Student: The target is a bacterial TsaA-like domain-containing protein: MAVTMHPIGTVRTDGAAPPRHWSVSEETGILDIAPEFARGLRDIQPGQHIVVLFHFHDSPGFTSDALVQTPPHKGVPLGVFSICSPRRPNPIGLSVLEVINVVDTHIHVKGVDMLDGTPILDIKPHITG

The starting design is a 63-residue minibinder: GEEEWDRNAELLMGAMSEEDKEKLRGMDEEEEAIDYVESILKKSDLSEDERKRVFRYFTQWFK

The two are predicted to dock like this:
């Protein structure tokens, strides 16, 4: 049984520096949301943190051999669902970004750690606790 | 792809001594690990383009 997801937009950044992790990134960018989803953006406000689910469109292929991987910063084998590796059955990434402003269907954000052109799958509020 | 992923993994491991790897494994905070690897790559013999790709490869383990 196949599940189909449709990107809702793309990440726009100048790509001048290598991406860092969203928890430490000072990089700004734009979530360029497709116009048909504009009404869904109505209550997103500056200062909020949003969860952005995105597609690792350049991810390596996945085979069952990758169900266990050794992250370079851990040095021990761990199951794929206990790590964030893009080599996974569904190459979905997660970043938590700060909203700077919303202009039309463009969400200006801080903390960008994705490449320019990265497909956005979904946006959710970041709920702590 | 897979070839690029494997290549960057090899470049990262080759840029680190066994002492570097042990120190990295002892770091509990993502920011500390990311900063440490960045410093290692800046001191390495890798080209600027290689350093950028390897650094991106490393940070993807946190997303």
């Amino acid at each position: 049984m196949a599940v189909t997801m449709h990107p809702i937009g793309t990440v726009r950044t100048d790509g001048a520096a290598p991406p860092r992790h969203w928890s430490v990134s000072e990089e700004t960018g734009i979530l360029d949301i497709a116009p048909e989803f504009a009404r869904g953006l109505r209550d997103i406000q500056p200062g909020q943190h949003i969860v952005v689910l995105f597609h690792f469109h350049d991810s390596p292929g996945f085979t069952s051999d990758a169900l266990v991987q050794t992250p370079p910063h851990k040095g021990v084998p761990l199951g794929v669902f206990s790590i964030c590796s893009p080599r996974r059955p569904n190459p979905i990434g997660l970043s938590v970004l700060e909203v700077i402003n919303v202009v039309d269907t463009h969400i200006h954000v801080k903390g960008v750690d994705m490449l320019d052109g990265t497909p956005i799958l979904d946006i959710k509020p970041h709920i702590t606790g | 792809g897979e070839e690029e992923w494997d290549r960057n993994a090899e470049l990262l491991m080759g840029a680190m001594s066994e002492e570097d790897k042990e120190k990295l494994r002892g770091m509990d905070e993502e920011e500390e690990a990311i900063d440490y690897v960045e410093s290692i790559l800046k001191k390495s013999d890798l080209s600027e383009d290689e350093r950028k790709r390897v650094f991106r490869y490393f940070t993807q383990w946190f997303k």

How does it sit?

Tutor: Its four helices meet mostly target loops. On helix 4, the binder's Phe58, Trp61 and Phe62 gather around the target's Pro72 and His73. Helix 3 offers acidic side chains to target Arg20, and the binder's terminal Lys63 pairs backbone to backbone with Leu94 in a target strand. All structures and binding effects here are computed estimates, which experiments would have to confirm.

Student: Taking that as the parent, what do L12F and F58Y do in the first round?

Tutor: Both original residues touch target Pro72, and Phe58 also meets target His73. The variant underperforms in silico. No reliable pose emerges, so crowding by the larger side chains is only a guess.

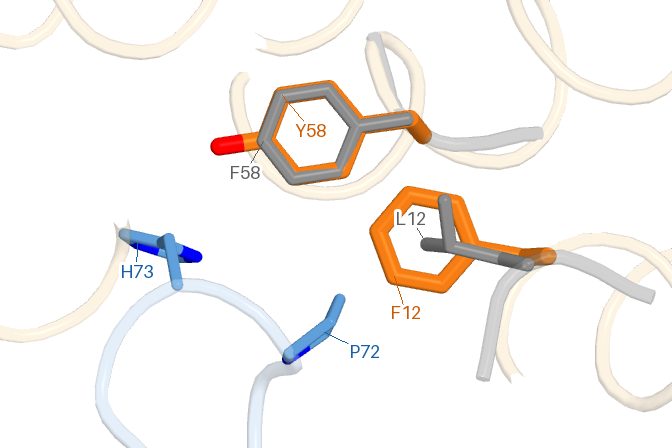
F58Y and L12F by target Pro72 and His73, with old side chains gray, new ones orange and target residues blue. Throughout, dashed lines are the polar contacts of just the one model drawn; the text counts only contacts that most of the models share.

Student: What about R25Y with E30T?

Tutor: Binder Arg25, on helix 2, lies against target Lys74 and Gly75, while Glu30 on helix 3 has no lasting partner. This pair outperforms the parent in silico and is carried forward. The tyrosine adds target His73, the threonine reaches target His21, and binder Thr59 gains a hydrogen bond to the target's Pro19 backbone. Fuller packing around the histidines probably helps, though either substitution could be responsible.

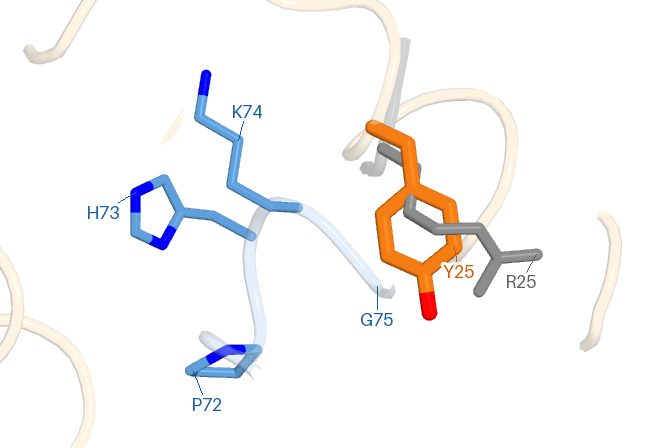
R25Y beside the target loop from Pro72 to Gly75.

Student: And M13G with I34L?

Tutor: Binder Met13 touches target Pro72, and binder Ile34 touches target His21. The variant roughly matches the parent in silico and is not kept. Leucine preserves the histidine contact, while glycine gives up the proline. Binder Thr59 loses its hydrogen bond, but binder Gly1 gains a backbone bond to target Asp58, so the changes may cancel.

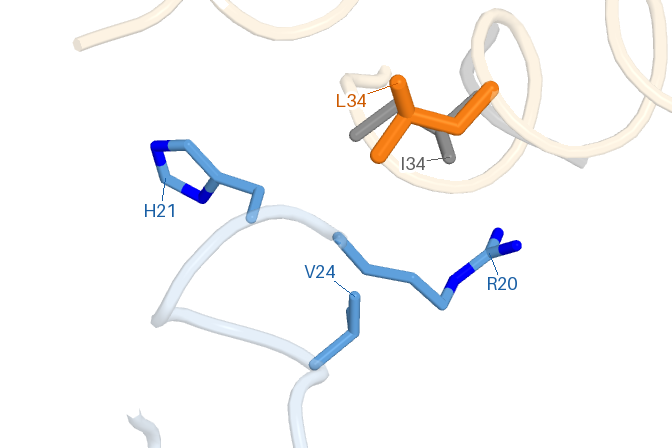
I34L near target Arg20, His21 and Val24.

Student: How do L24E and F62R fare?

Tutor: Both old side chains rest on target His73; the phenylalanine also contacts target His21, including through a backbone hydrogen bond. In silico, the variant underperforms badly. It has no dependable pose, perhaps because charged groups are poor replacements for nonpolar surfaces against these rings.

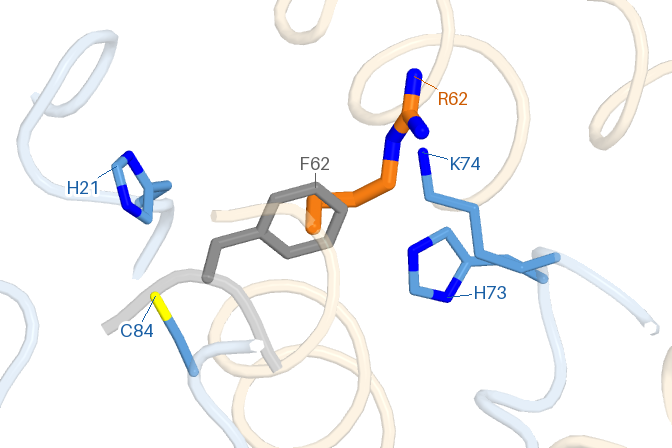
F62R with target His21, His73, Lys74 and Cys84.

Student: What happens with W5V and K63I?

Tutor: Binder Trp5 covers target Pro60 and Pro86. Binder Lys63 meets target His21 and hydrogen-bonds to the target backbone at Arg20, Leu94 and Asp113. The pair underperforms by a wide margin in silico. Valine only grazes Pro60, isoleucine retains just the Leu94 bond among those, and binder Asp6 loses its salt bridge to target Arg87. Losing a broad ring and a hydrogen-bonding side chain could both matter.

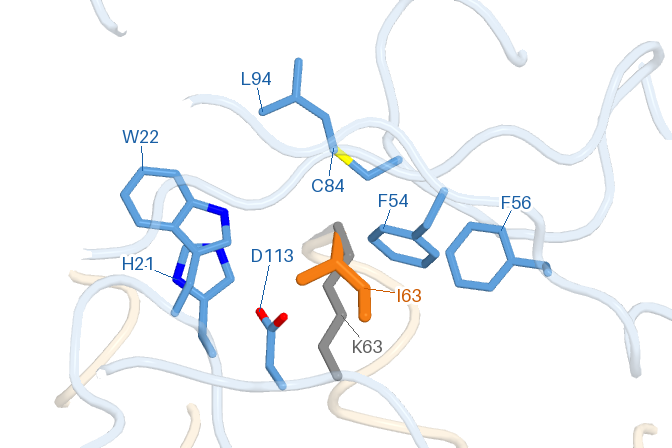
K63I among target Phe54, Phe56, Leu94 and Asp113.

Student: And L24H with W61L?

Tutor: Binder Leu24 touches target His73, while binder Trp61 spans the target's Gln69 to Pro72, Ile83 and Ser85. This variant greatly underperforms in silico. Its placement is uncertain, but leucine is plausibly too small to fill the tryptophan's site.

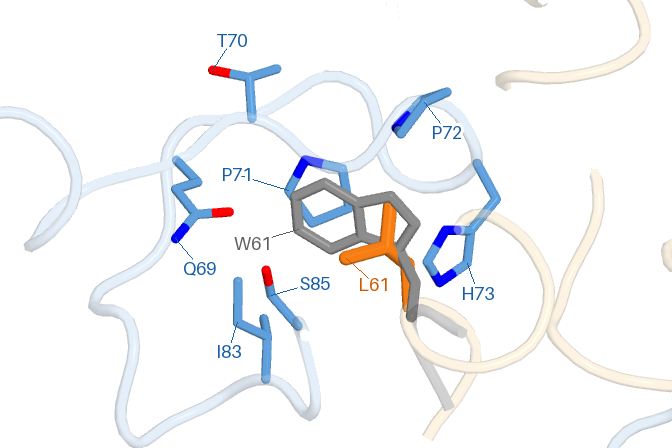
W61L with target Gln69 to His73, Ile83 and Ser85.

Student: What of L24F and E31V?

Tutor: The leucine sits on target His73 and the glutamate on target Val24. The result underperforms in silico. Both contacts survive, phenylalanine adds target Pro72, and binder Asp28 gains a salt bridge to target Lys74, although binder Met13 leaves Pro72. The contacts don't clearly explain the decline.

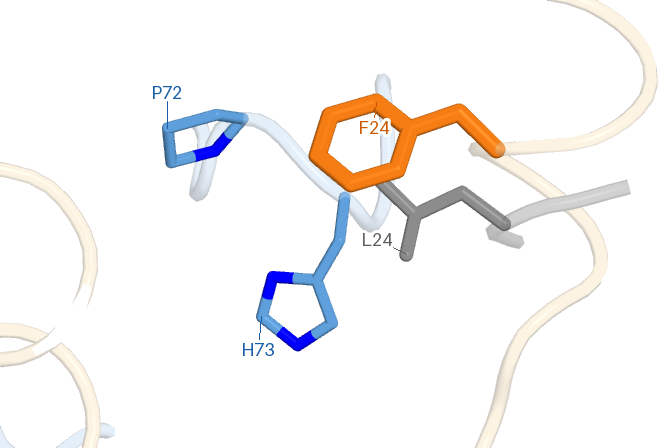
L24F beside target Pro72 and His73.

Student: How does the round with E31A and D35N go?

Tutor: On helix 3, Glu31 touches target Val24 and Asp35 forms a salt bridge with target Arg20. The variant outperforms in silico and becomes the parent. Alanine just brushes target Ser23 and Val24, and asparagine hydrogen-bonds to Arg20. Binder Arg56 and Gln60 gain contacts with target Pro19 and Phe56, respectively, so helix 4 may settle better.

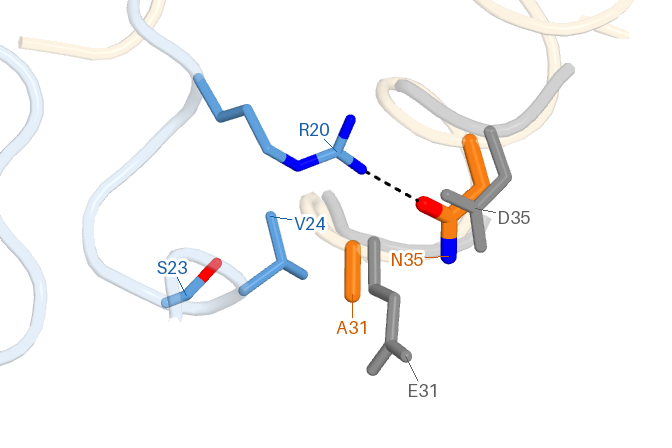
D35N and E31A with target Arg20, Ser23 and Val24.

Student: What about Y25K, A31Q and F55A together?

Tutor: The tyrosine lines target His73 to Gly75, the alanine skims target Val24, and the phenylalanine covers target Pro18 and Arg20. The trio underperforms heavily in silico. Glutamine packs against Val24, but lysine misses His73 and the new alanine scarcely reaches target Pro19. Lost aromatic packing is the likely cost.

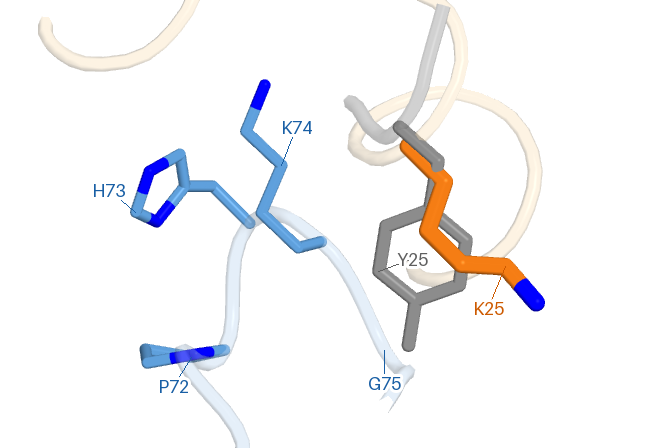
Y25K along target Pro72 to Gly75.

Student: And E2L, A33M and R56K?

Tutor: Binder Glu2 grazes target Pro60 and Arg87, binder Ala33 has no stable contact, and binder Arg56 meets target Pro19 and Leu115. In silico this combination outperforms the parent and replaces it. Leucine lies against Arg87 and methionine reaches target His73, while lysine keeps only Pro19. The added nonpolar packing may be the benefit, though no substitution is isolated.

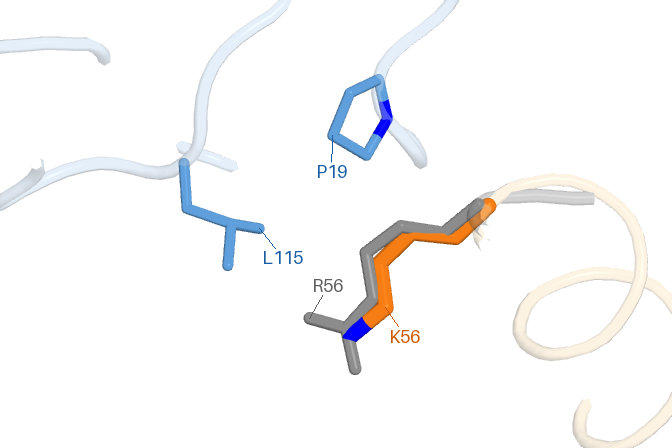
R56K near target Pro19 and Leu115.

Student: What do A31S and Y57R do?

Tutor: The alanine lightly touches target Ser23 and Val24, as the tyrosine does target Pro72. The pair underperforms in silico. Serine changes little, while the arginine and binder Lys63 gain salt bridges to target Asp58 and Asp113, respectively. These gains leave the outcome unexplained.

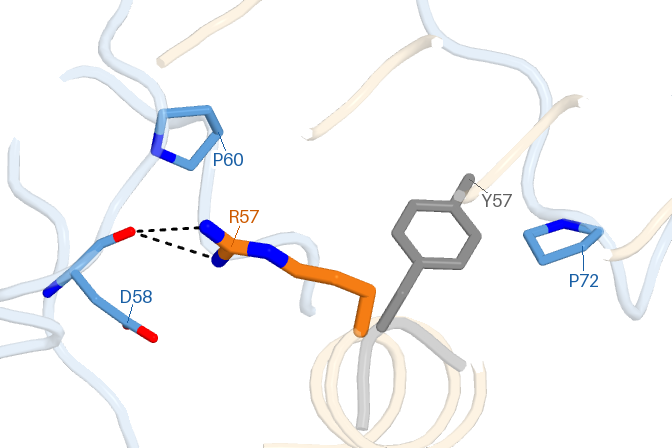
Y57R with target Asp58, Pro60 and Pro72.

Student: How about F58E with Q60F?

Tutor: Binder Phe58 rests on target Pro72 and His73, and binder Gln60 on target Phe56 and Pro86. The variant underperforms severely in silico. No trustworthy pose results; a carboxylate probably cannot replace the ring, and added bulk at position 60 may also interfere.

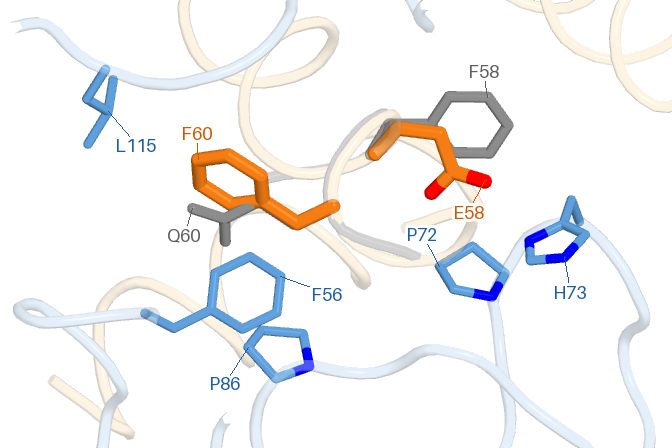
Q60F and F58E near target Phe56, Pro72, His73 and Pro86.

Student: And L12E, L24E and F58S?

Tutor: The original residues together enclose target Pro72 and His73. In silico, this set greatly underperforms. Its binding mode is unresolved, but making them polar likely dismantles a hydrophobic patch and might disturb the binder's fold.

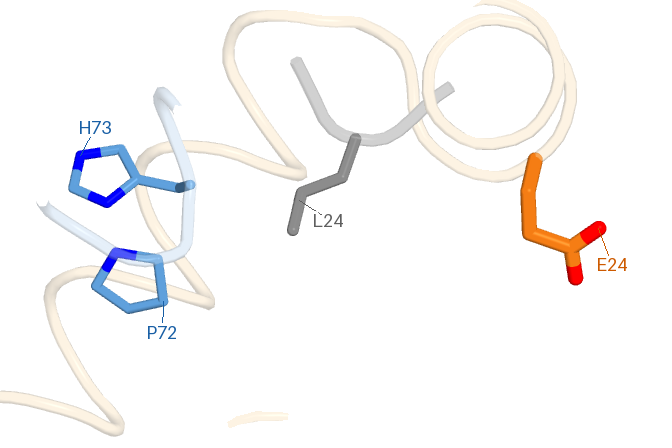
L24E by target Pro72 and His73, with the variant laid onto the parent's pose.

Student: What comes of K52V, W61L and K63D?

Tutor: Binder Lys52 touches target Pro18, binder Trp61 fills its broad loop site, and binder Lys63 bonds to target Arg20, Leu94 and Asp113. The variant underperforms sharply in silico. Valine loses contact, leucine retains only target Pro72 and Ser85, and aspartate drops the Arg20 and Asp113 bonds. Shorter reach and an acid near Asp113 may both hurt.

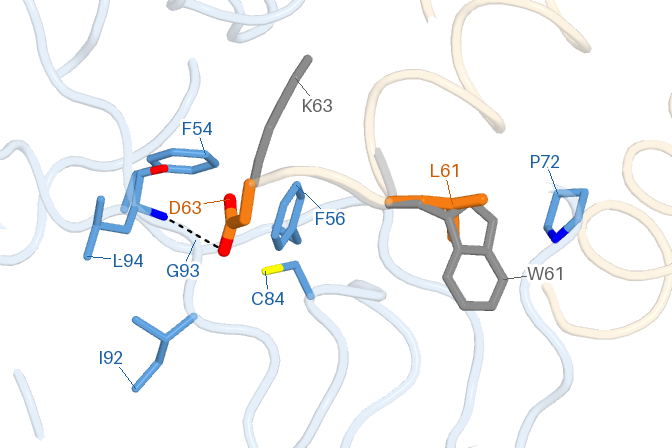
K63D and W61L with target Phe56, Pro72, Cys84 and Leu94.

Student: What about A31G, K52S and F62N?

Tutor: The alanine skims target Ser23 and Val24, the lysine meets target Pro18, and the phenylalanine bridges target His21 and His73. This variant underperforms by a large margin in silico. Glycine still skims, serine hardly reaches Pro18, and asparagine holds His21 but loses His73. Breaking that bridge plausibly contributes.

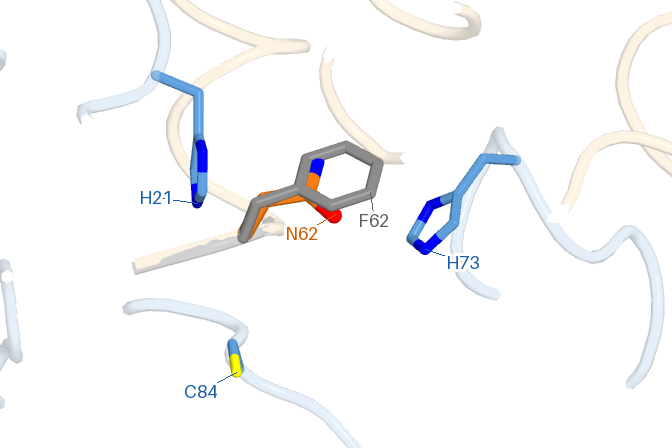
F62N with target His21, His73 and Cys84.

Student: And E38Q with F62E?

Tutor: Binder Glu38 forms a salt bridge with target Arg20, and binder Phe62 packs against both histidines. The pair strongly underperforms in silico. Glutamine reduces the salt bridge to a hydrogen bond. Glutamate hydrogen-bonds to His73 and keeps the backbone bond to His21 but no longer packs there, suggesting that polar bonds cannot replace the ring.

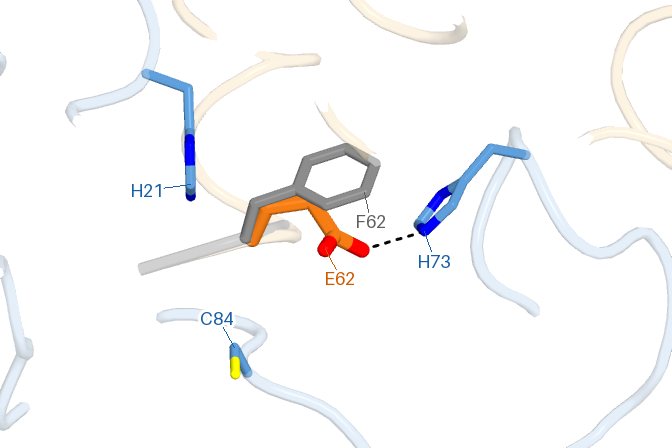
F62E beside target His21, His73 and Cys84.

Student: How do Q60V and K63R fare?

Tutor: The glutamine touches target Phe56 and Pro86; the lysine contacts target Arg20, His21, Phe54, Leu94 and Asp113. The variant underperforms in silico. Valine keeps the same partners. Arginine gains a salt bridge to Asp113 but leaves Arg20 and His21, possibly a poor trade.

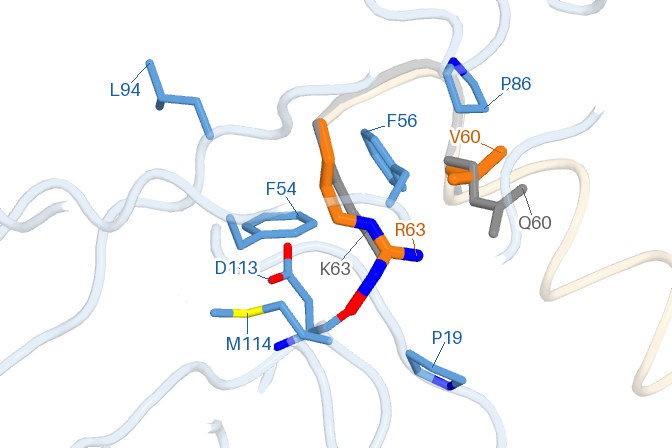
K63R and Q60V with target Phe56, Pro86, Leu94 and Asp113.

Student: Which design is best overall?

Tutor: The one carrying E2L, R25Y, E30T, E31A, A33M, D35N and R56K, which far outperforms the start in silico: GLEEWDRNAELLMGAMSEEDKEKLYGMDETAEMINYVESILKKSDLSEDERKRVFKYFTQWFK

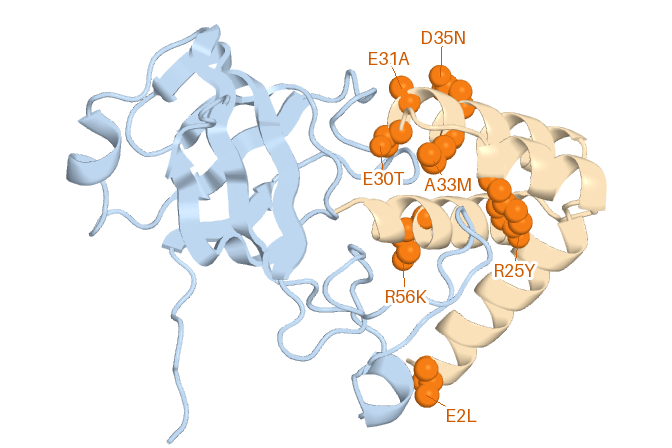
The final complex, with the target pale blue, the binder pale orange and changed side chains as orange spheres.

Student: What does this target want from a binder?

Tutor: The predictions favor hydrophobic and aromatic packing around the target's Pro72 and His73 loop, from binder Leu12, Leu24, Tyr25, Met33, Phe58 and Trp61, with binder Phe62 bridging to target His21. At target Arg20 they favor the binder's neutral Asn35, acidic Glu38 and aromatic Phe55. They also favor binder Leu2 and Trp5 near target Arg87, and a terminal lysine bonding to the target backbone.

Because substitutions came in groups, individual preferences remain inferences. Still, the predictions argue against shrinking the interface aromatics, putting charges into the hydrophobic patch, or assuming that an extra salt bridge improves a design.